The surface covered by this nanobody is a mixed one. Aromatic side chains and a proline-leucine strand offer greasy ground, while several arginines, a lysine and histidines supply positive charge around it. It belongs to the formamidopyrimidine-DNA glycosylase of Anaerovibrio lipolyticus, an enzyme of a family that removes oxidized bases from DNA; the chain shown may be one domain of the protein.

The target sequence is: MGTLYAMPIDELWRISGLSSMGPEPLSDDFTLEYLITGLKKRKGNIKALLLNQQFIGGLGNIYVDECLAIAGIRPERSADSITNEESARLFCAINRVIHEGIEHGGTTFRDYRDGVGQSGTHQFHLYVYGRKSLPCLKCGTPIIKTEVAGRGTHYCPNCQQ

The starting nanobody is: QVQLQESGGGSVQAGGSLKLSCAASGRTDGIYYMGWFRQAPGQDREFVATIDISGFTHYADSVKGRFTISRDNAKNTGYLQMNSLKPEDTAVYYCAATQIRGPDSDDDETYWGQGTQVTVSS

Predicted complex (target, then binder):
């Protein structure tokens, strides 16, 4: 058995770049200008970028689908194709979805995952996630499920462009 | 992984009532949505009603005020009360359930029952 080498945690952060997490929604560091500037620099699909924790900390698959639905943006759009008006809607949607998730206790998903949800109730309504073939709550068009960025992805083909 | 069994179908005269049931079995944790669709001969399958885990409901315009969806989460069972039935409600009725396994899951799955016939005579 070889010799085991250990490094202090703060040196691991310096060497690995682990301290480079992106700003979190609702924080002063997450601004509309940050979002606009970050999107214009990138050609990859918008969903992949929003899932990237080095770009924005704290967005998972369900919340990204919901944000894009609220903002009216197709998940496969190139990030640099997102207009300033679309970015403003997306910025508001991201902060709103995170705020609603925190306020309604996010734990509702944990309860259902752990099997407690047989009697449980949650306080938020999903607009697109898990609604394949169900009508869009805004326009009635059936929700589509596909794959974007290697993840299951839900959107309204009428409301999102 | 989730099996759905419909019951309560049958024949009634116009103006009558029926109550459909849909019992879910198997790995039933995380059933967020339960819903009903219907298909008449020669028609596409159409949405009837859905209810989420919290009791939030949505109905097709053609059934609003006549149909009521409900669910019993402890029994993993959904219900469709159908009142004031019309001949145009004649169809095979399918139960659907959507399972969502967690906030970071990229898997949601929709399961379908085999269908139950509803026939409304004039």
């Amino acid at each position: 058995m070889g010799t085991l080498y250990a490094m202090p945690i703060d040196e691991l952060w310096r060497i690995s770049g682990l301290s480079s997490m992106g700003p979190e929604p609702l924080s002063d560091d997450f601004t509309l200008e940050y979002l606009i500037t970050g999107l214009k620099k990138r050609k990859g699909n918008i969903k992949a970028l929003l899932l990237n924790q080095q770009f924005i900390g704290g967005l998972g698959n369900i919340y990204v689908d919901e944000c894009l639905a609220i903002a009216g943006i197709r998940p496969e759009r190139s990030a640099d194709s997102i207009t300033n008006e679309e970015s403003a809607r997306l910025f508001c949607a991201i902060n709103r979805v995170i705020h609603e998730g925190i306020e309604h206790g996010g734990t509702t998903f944990r309860d259902y995952r752990d099997g407690v949800g047989q009697s449980g109730t949650h306080q938020f309504h999903l607009y697109v996630y898990g609604r394949k073939s169900l009508p869009c709550l805004k326009c009635g068009t059936p929700i589509i499920k596909t794959e974007v960025a290697g993840r299951g992805t839900h959107y309204c083909p009428n409301c999102q462009q | 992984q989730v099996q759905l069994q419909e019951s309560g179908g049958g024949s009634v005269q116009a103006g009558g009532s029926l109550k459909l049931s849909c019992a879910a079995s198997g790995r039933t944790d995380g059933i967020y949505y339960m819903g009903w669709f219907r298909q008449a001969p020669g028609q596409d399958r159409e949405f009837v009603a859905t209810i989420d885990i919290s009791g939030f409901t949505h109905y097709a315009d053609s059934v609003k005020g006549r149909f009521t969806i409900s669910r019993d989460n402890a029994k993993n069972t959904g219900y469709l009360q159908m009142n004031s039935l019309k001949p145009e409600d004649t169809a095979v009725y399918y139960c659907a359930a959507t399972q969502i396994r967690g906030p970071d899951s990229d898997d949601d799955e929709t399961y379908w029952g085999q269908g139950t016939q509803v026939t409304v005579s004039s």

Everything below, structures and outcomes alike, is a structure prediction model's opinion of the interface and not a laboratory measurement. Residues are numbered sequentially along each chain as shown, not by an antibody numbering scheme.

In the starting model, the binder's CDR1 residues Tyr32 and Tyr33 lie against the target's Phe109 and Tyr112 and against its Gly130, Arg131 and Leu134, respectively. Framework residues Phe37 and Phe47 cover target Leu134, with Phe47 also on Pro135. In CDR2, Asp52 hydrogen-bonds to target His125, Ile53 rests on Tyr112, Phe56 on His125 and Leu137, and His58 on Pro135. CDR3 brings Ile100 to a pocket of Phe109, Tyr129 and Gly130, and places Asp106 and Asp108 opposite Arg151 and Lys145. This design is the first template; a variant replaces it only when its predicted affinity is higher.

The first variant is T28G/G30D/T98E/I100S. In the template, Thr28 has no steady target contact and Gly30 only grazes Tyr112, both from CDR1. In CDR3, Thr98 rests on Gly130, and Ile100 on Phe109, Tyr129 and Gly130. Predicted affinity falls, and the template stands. The model does not settle on a placement for the variant, so no new contacts can be read. One plausible contributor is the swap of greasy Ile100 for small, polar serine beside two aromatic residues, though four changes came together.

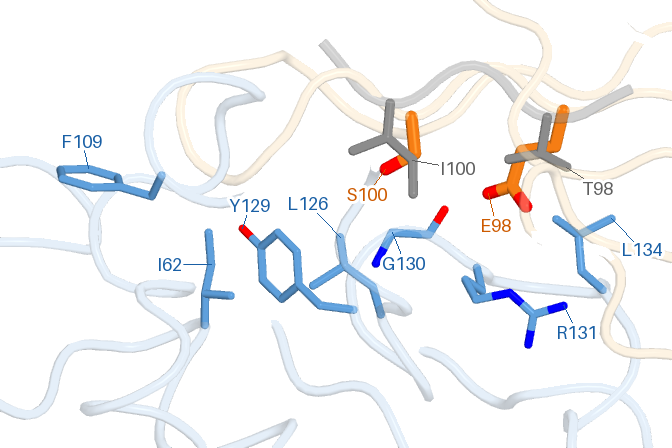
Close-up of T98E and I100S near target Phe109, Tyr129 and Gly130, with the old side chains in gray, the new ones in orange and the target's residues in blue. Each close-up shows one of several predicted models, with close polar atoms joined by dashes; the text follows the consensus of the predictions, so the two can differ.

Next comes I53V/D108E. Ile53 in CDR2 lies on target Tyr112. Asp108 in CDR3 forms a salt bridge with Lys145, a backbone hydrogen bond to the same residue and a hydrogen bond to His154. Predicted affinity falls, so the template is kept. Again the binding position is left uncertain. Glutamate keeps the charge of aspartate but is longer, which may disturb a closely fitted set of polar contacts; the pair does not show which change matters.

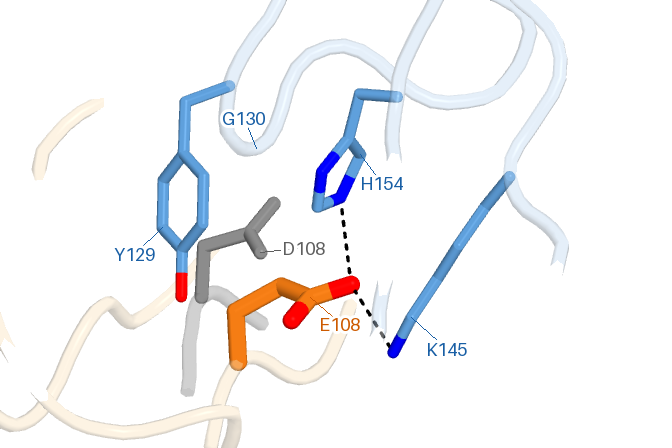
Close-up of D108E near target Gly130, Lys145 and His154.

The variant Y33H/I53Y/P103L/D104E touches CDR1, CDR2 and CDR3. Tyr33 covers target Gly130, Arg131 and Leu134, Ile53 sits on Tyr112, Pro103 on Phe109, and Asp104 makes a backbone hydrogen bond to Arg151. Predicted affinity holds about level, which is not enough to displace the template. His33 keeps the old contacts and adds a hydrogen bond to the backbone of Tyr129, Leu103 moves onto Ile62, and Glu104 retains its backbone bond. Tyr53, however, loses steady contact, and Tyr32 no longer covers Tyr112. The binder shifts somewhat, and gains and losses may simply offset each other.

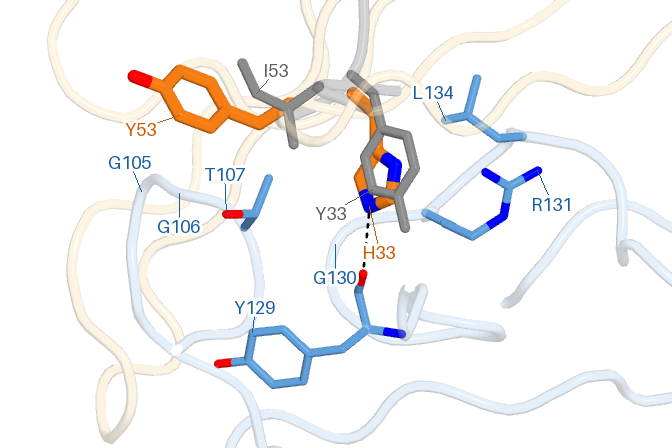
Close-up of Y33H and I53Y near target Tyr129, Gly130, Arg131 and Leu134.

In T28V/D29N/Y32R/F56I, Thr28 has no steady partner and Asp29 only brushes target Arg113. Tyr32 lies on Phe109 and Tyr112, and Phe56 in CDR2 on His125 and Leu137. Predicted affinity falls, leaving the template in place. No reliable arrangement emerges for the variant. Arginine at position 32 brings a long, positively charged side chain to a surface that already carries Arg113, which may be unfavorable, but the four changes cannot be separated.

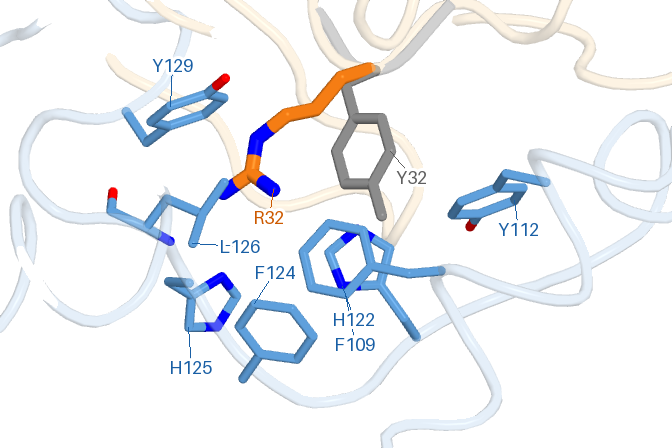
Close-up of Y32R, with the variant laid onto the earlier design's pose, near target Phe109, Tyr112 and His125.

F56L is a single change in CDR2, where Phe56 rests on target His125 and Leu137. Predicted affinity falls, and here the result belongs to this position alone; the template remains. The model gives no dependable placement of Leu56. Leucine is still greasy but lacks the flat aromatic ring, so the likely loss is the ring's broad contact.

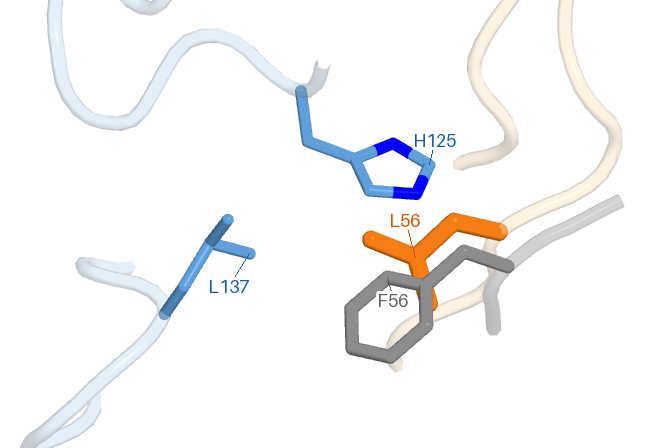
Close-up of F56L near target His125 and Leu137.

The variant G30S/S54D/I100Y/D106I spans all three loops. Gly30 makes slight contact with target Tyr112, Ser54 with His122 and His125. Ile100 fills the space by Phe109, Tyr129 and Gly130, and Asp106 holds a salt bridge with Arg151. Predicted affinity falls, and the template carries on. The variant's position is not resolved with any certainty. Isoleucine at 106 cannot supply the negative charge that faces Arg151, a reasonable partial explanation, while the larger tyrosine at 100 may add to the problem.

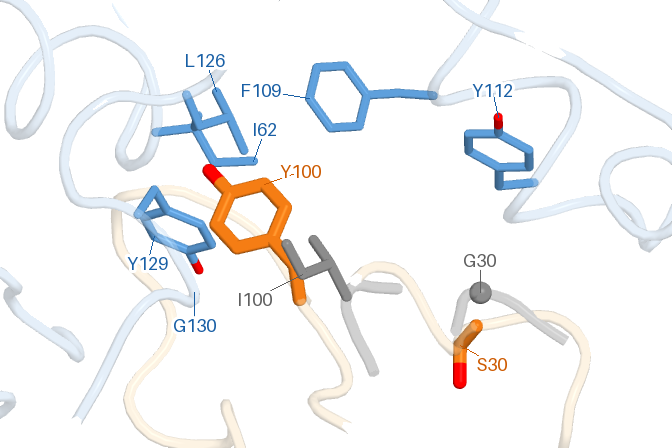
Close-up of G30S and I100Y, with the variant laid onto the earlier design's pose, near target Phe109, Tyr112 and Tyr129.

With T50I/T98I, two threonines become isoleucine. Thr50 in CDR2 lightly touches target Leu134, and Thr98 in CDR3 rests on Gly130. Predicted affinity falls; the template is unchanged. No trustworthy contacts can be assigned to either new side chain. Both changes add bulk and remove a hydroxyl group, and either effect might be costly here.

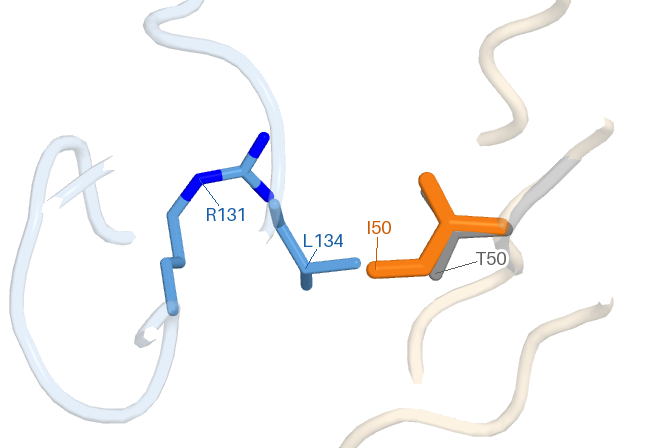
Close-up of T50I, with the variant laid onto the earlier design's pose, near target Arg131 and Leu134.

Y32V is again a single change. Tyr32, in CDR1, lies against the target's Phe109 and Tyr112. Predicted affinity rises by a large margin, and this variant becomes the template. Val32 stays on Tyr112 and reaches Arg113 while giving up Phe109. Elsewhere, Phe37 gains contact with Ser133, and Asp52 now packs on Tyr112 and hydrogen-bonds to it. The probable reason is size: a compact, nonpolar side chain may let the neighboring loops settle closer than the bulky tyrosine does.

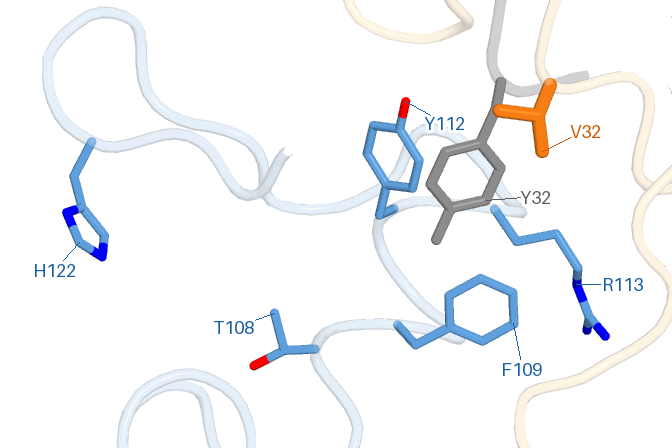
Close-up of Y32V near target Phe109, Tyr112 and Arg113.

On the new template, D52M/F56Y/H58D/D107E alters three CDR2 positions and one in CDR3. Asp52 hydrogen-bonds to target Tyr112, Phe56 now only skims Leu137, His58 covers Pro135, and Asp107 has no steady partner. Predicted affinity falls sharply, so the template is retained. The model loses its grip on where the variant sits. Methionine at 52 cannot replace aspartate's charged, hydrogen-bonding group, and aspartate at 58 puts a charge against a nonpolar proline; either could contribute.

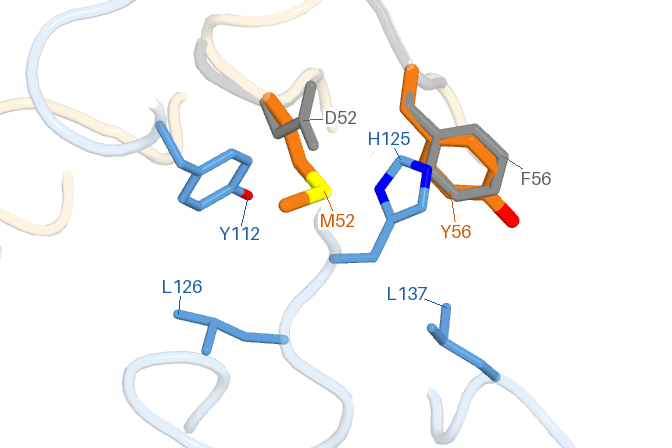
Close-up of D52M and F56Y, with the variant laid onto the earlier design's pose, near target Tyr112, His125 and Leu137.

The variant G30E/I53P/H58Y/S105G follows. Gly30 slightly touches target Arg113, Ile53 lies on Tyr112 and Gly115, His58 on Pro135, and Ser105 in CDR3 comes near Asn61 and Tyr129. Predicted affinity rises, and the variant becomes the template. Glu30 forms a salt bridge with Arg113, Pro53 covers Tyr112 and Arg113, Tyr58 stays on Pro135, and Gly105 makes a backbone hydrogen bond to Tyr129. Backbone bonds to Arg113 now come from Ile100 and Gly102 instead of Arg101, and Tyr33 bonds to the backbone of Tyr129. The new opposite-charge pair at position 30 is the clearest likely benefit, but its share is not isolated.

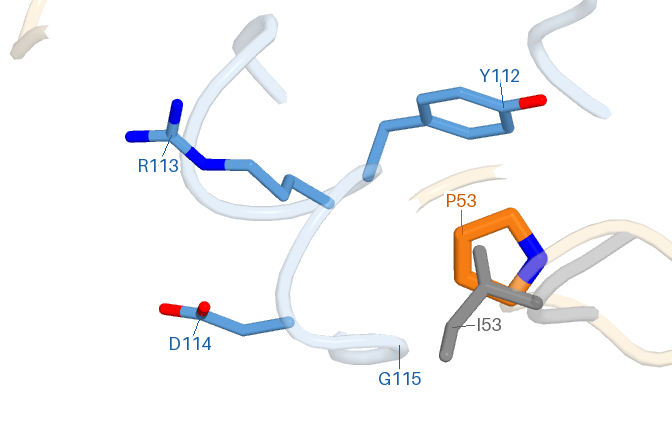
Close-up of I53P near target Tyr112, Arg113 and Gly115.

V32M changes one CDR1 residue, Val32, which rests on target Tyr112 and Arg113. Predicted affinity falls steeply, and the template holds. The variant has no well-defined position in the model. Methionine is nonpolar like valine but longer and more flexible, so the space here appears to favor a compact side chain, not merely a greasy one.

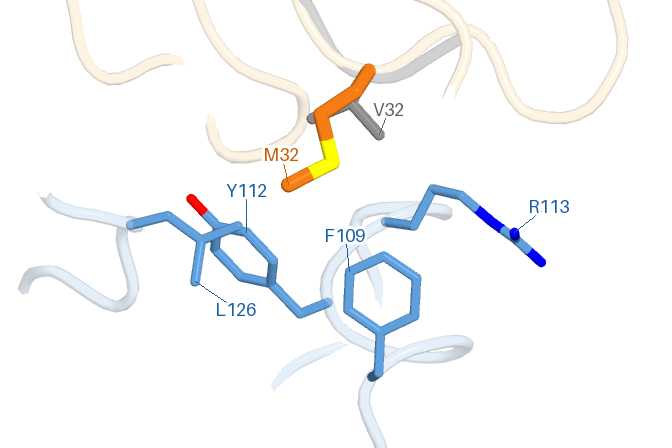
Close-up of V32M near target Phe109, Tyr112 and Arg113.

In G105S/D107E, both changes lie in CDR3. Gly105 makes a backbone hydrogen bond to target Tyr129, and Asp107 slightly touches the same residue. Predicted affinity falls, and the template is kept. Ser105 preserves the backbone bond, and Glu107 even gains a salt bridge with Lys145. Pro103 returns to Phe109 and Asp106 to Arg151, while the backbone bond to Arg113 passes from Gly102 to Arg101. These contacts do not explain the decline.

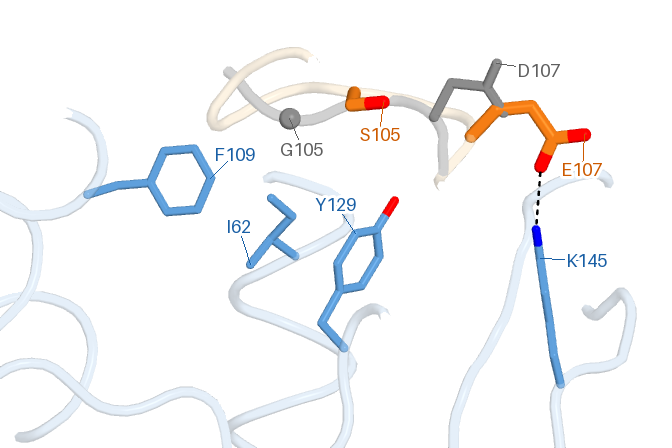
Close-up of G105S and D107E near target Tyr129 and Lys145.

D52V/Y58M/G102P/D106N reaches across CDR2 and CDR3. Asp52 hydrogen-bonds to target Tyr112, Tyr58 covers Pro135, Gly102 makes a backbone hydrogen bond to Arg113, and Asp106 a salt bridge with Arg151. Predicted affinity falls a long way; the template survives. The binder is now placed differently on the target, with Val52 on Glu24 and Met58 on His99, Ile102 and Glu103. Pro102 has no steady contact, and Asn106 scarcely meets Arg151. Losing the negative charges at 52 and 106 may weaken the original site, though the four changes remain entangled.

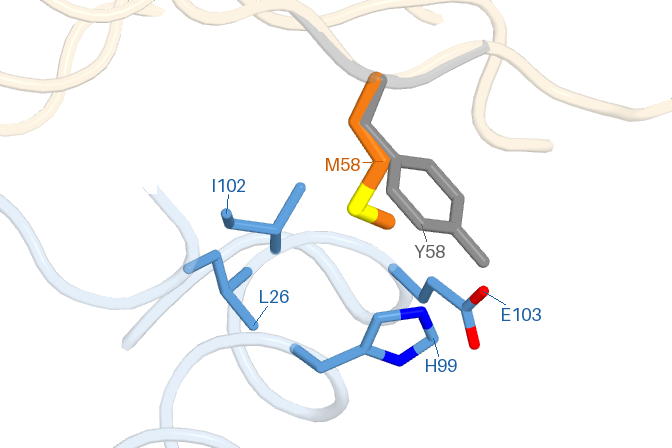
Close-up of Y58M, with the old binder laid onto the new pose, near target His99, Ile102 and Glu103.

M34Y/S54R pairs a CDR1 change with one in CDR2. Met34 has no steady target contact, and Ser54 sits on Gln118. Predicted affinity rises, making this variant the template. Tyr34 still does not reach the target. Arg54 covers Tyr112 and Gly115 and hydrogen-bonds to the backbone of Val116, while Val32 leaves Tyr112, Tyr33 loses its bond to the Tyr129 backbone and Phe56 moves off Leu137. Arginine's length and polar end plausibly account for the new contacts, but any indirect effect of Tyr34 cannot be excluded.

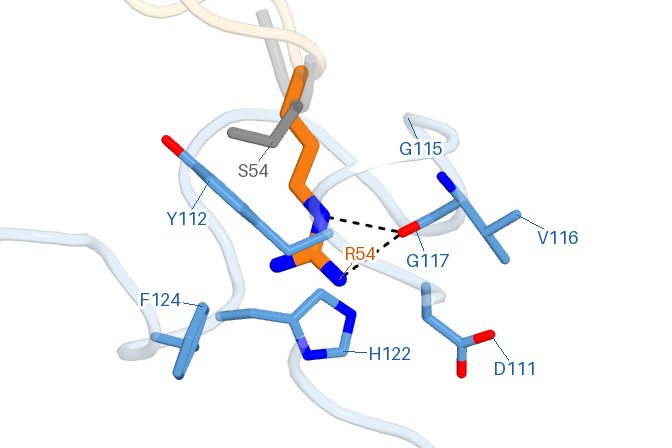
Close-up of S54R near target Tyr112, Gly115 and Val116.

The variant V32D/D52L/G102D/D106L exchanges greasy and acidic residues at several points. Val32 rests on target Arg113, Asp52 packs on and hydrogen-bonds to Tyr112, Gly102 makes a backbone hydrogen bond to Arg113, and Asp106 one to Tyr129. Predicted affinity falls heavily, and the template stays. No firm binding position is found. Leucine at 52 removes the group that bonds to Tyr112, a likely part of the loss, but the other three changes may matter as much.

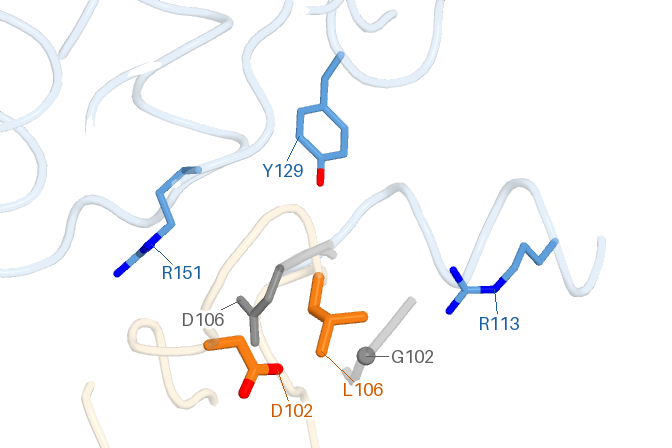
Close-up of G102D and D106L near target Arg113, Tyr129 and Arg151.

R54D/Y58R/D104R/G105R places three arginines and removes one. Arg54 lies on target Tyr112 and Gly115 and bonds to the Val116 backbone; Tyr58 covers Pro135 and Leu137. Asp104 only nears Ile62 and Phe109, and Gly105 makes a backbone bond to Tyr129. Predicted affinity falls by a wide margin, so the template persists. The model cannot place the variant reliably. Aspartate is too short to repeat Arg54's reach, and a charged arginine at 58 suits the nonpolar proline and leucine poorly; both are inferences from a joint result.

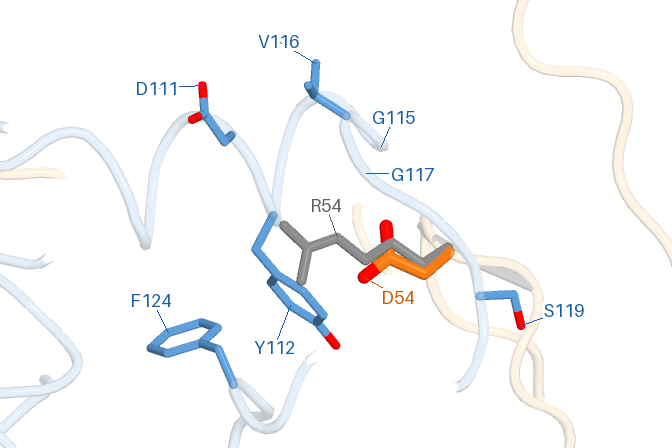
Close-up of R54D, with the variant laid onto the earlier design's pose, near target Tyr112, Gly115 and Val116.

In P53I/R101G, Pro53 of CDR2 rests on target Tyr112 and Arg113, and Arg101 of CDR3 makes slight contact with Arg113. Predicted affinity falls strongly, and the template is not replaced. Ile53 keeps both of proline's partners, and Gly101 still grazes Arg113. The losses lie nearby: Asp52 no longer packs on Tyr112, Thr98 leaves Gly130, and Gly102 drops its backbone bond to Arg113. Both changes swap in a residue of different backbone flexibility, which may loosen the loops, but neither can be singled out.

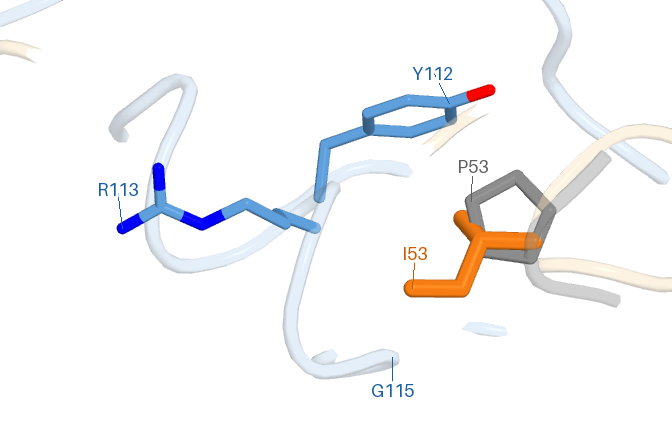
Close-up of P53I near target Tyr112, Arg113 and Gly115.

G105V is a lone change in CDR3, where Gly105 makes a backbone hydrogen bond to target Tyr129. Predicted affinity falls, and the template stands. Val105 keeps that bond, yet Glu30 loses its salt bridge with Arg113 and Gly102 its backbone bond to the same residue. Pro103 gains Phe109, and Asp106 gains Arg151. The added side chain may push CDR3 into a slightly different arrangement that costs contacts elsewhere.

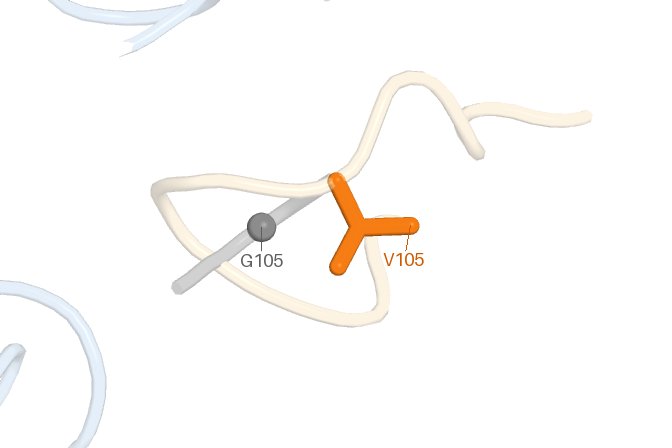
Close-up of G105V, with the old binder laid onto the new pose; no target residue is close enough to be drawn.

The overall best is therefore the M34Y/S54R variant, which also carries G30E, Y32V, I53P, H58Y and S105G. Its predicted affinity is far above that of the starting design, and the model places its interface with confidence.

The final sequence is: QVQLQESGGGSVQAGGSLKLSCAASGRTDEIVYYGWFRQAPGQDREFVATIDPRGFTYYADSVKGRFTISRDNAKNTGYLQMNSLKPEDTAVYYCAATQIRGPDGDDDETYWGQGTQVTVSS

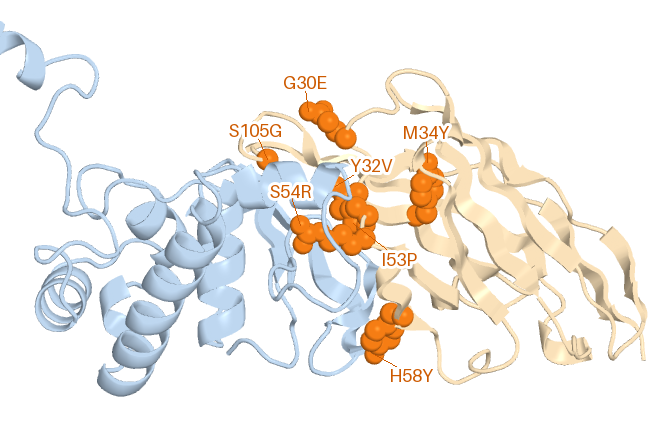
The whole final complex, with the target in pale blue, the binder in pale orange and the side chains that differ from the start as orange spheres.

For this target, the predictions favor a compact, nonpolar residue at binder position 32. Valine is strongly preferred to tyrosine and to methionine in single changes, and arginine and aspartate appear only in losing combinations. Beside it, glutamate at 30 suits the positive charge of target Arg113, although it arrived with other changes.

In CDR2, the predictions favor aspartate at 52, bonded to target Tyr112; every variant with a nonpolar replacement falls sharply, always in company. Phenylalanine at 56 is better supported, since leucine alone lowers predicted affinity. Proline at 53, arginine at 54 and tyrosine at 58 belong to the best design, with 54 reaching Val116 and 58 covering Pro135 and Leu137. Aspartate at 54, and aspartate, arginine or methionine at 58, are best avoided, with the caution that none was seen alone.

In CDR3, glycine is favored at 105: valine alone is worse, and serine is worse alongside another change. Isoleucine at 100, glycine at 102 and the acids at 106 and 108 also look worth keeping, the last opposite target Lys145, though only grouped changes speak for them. Taken together, the predictions favor negative charge facing the target's arginines and lysine, aromatic cover over its proline-leucine strand, and little bulk at positions 32 and 105. A kept or added contact is no guarantee, as the changes at 105 and 107 show.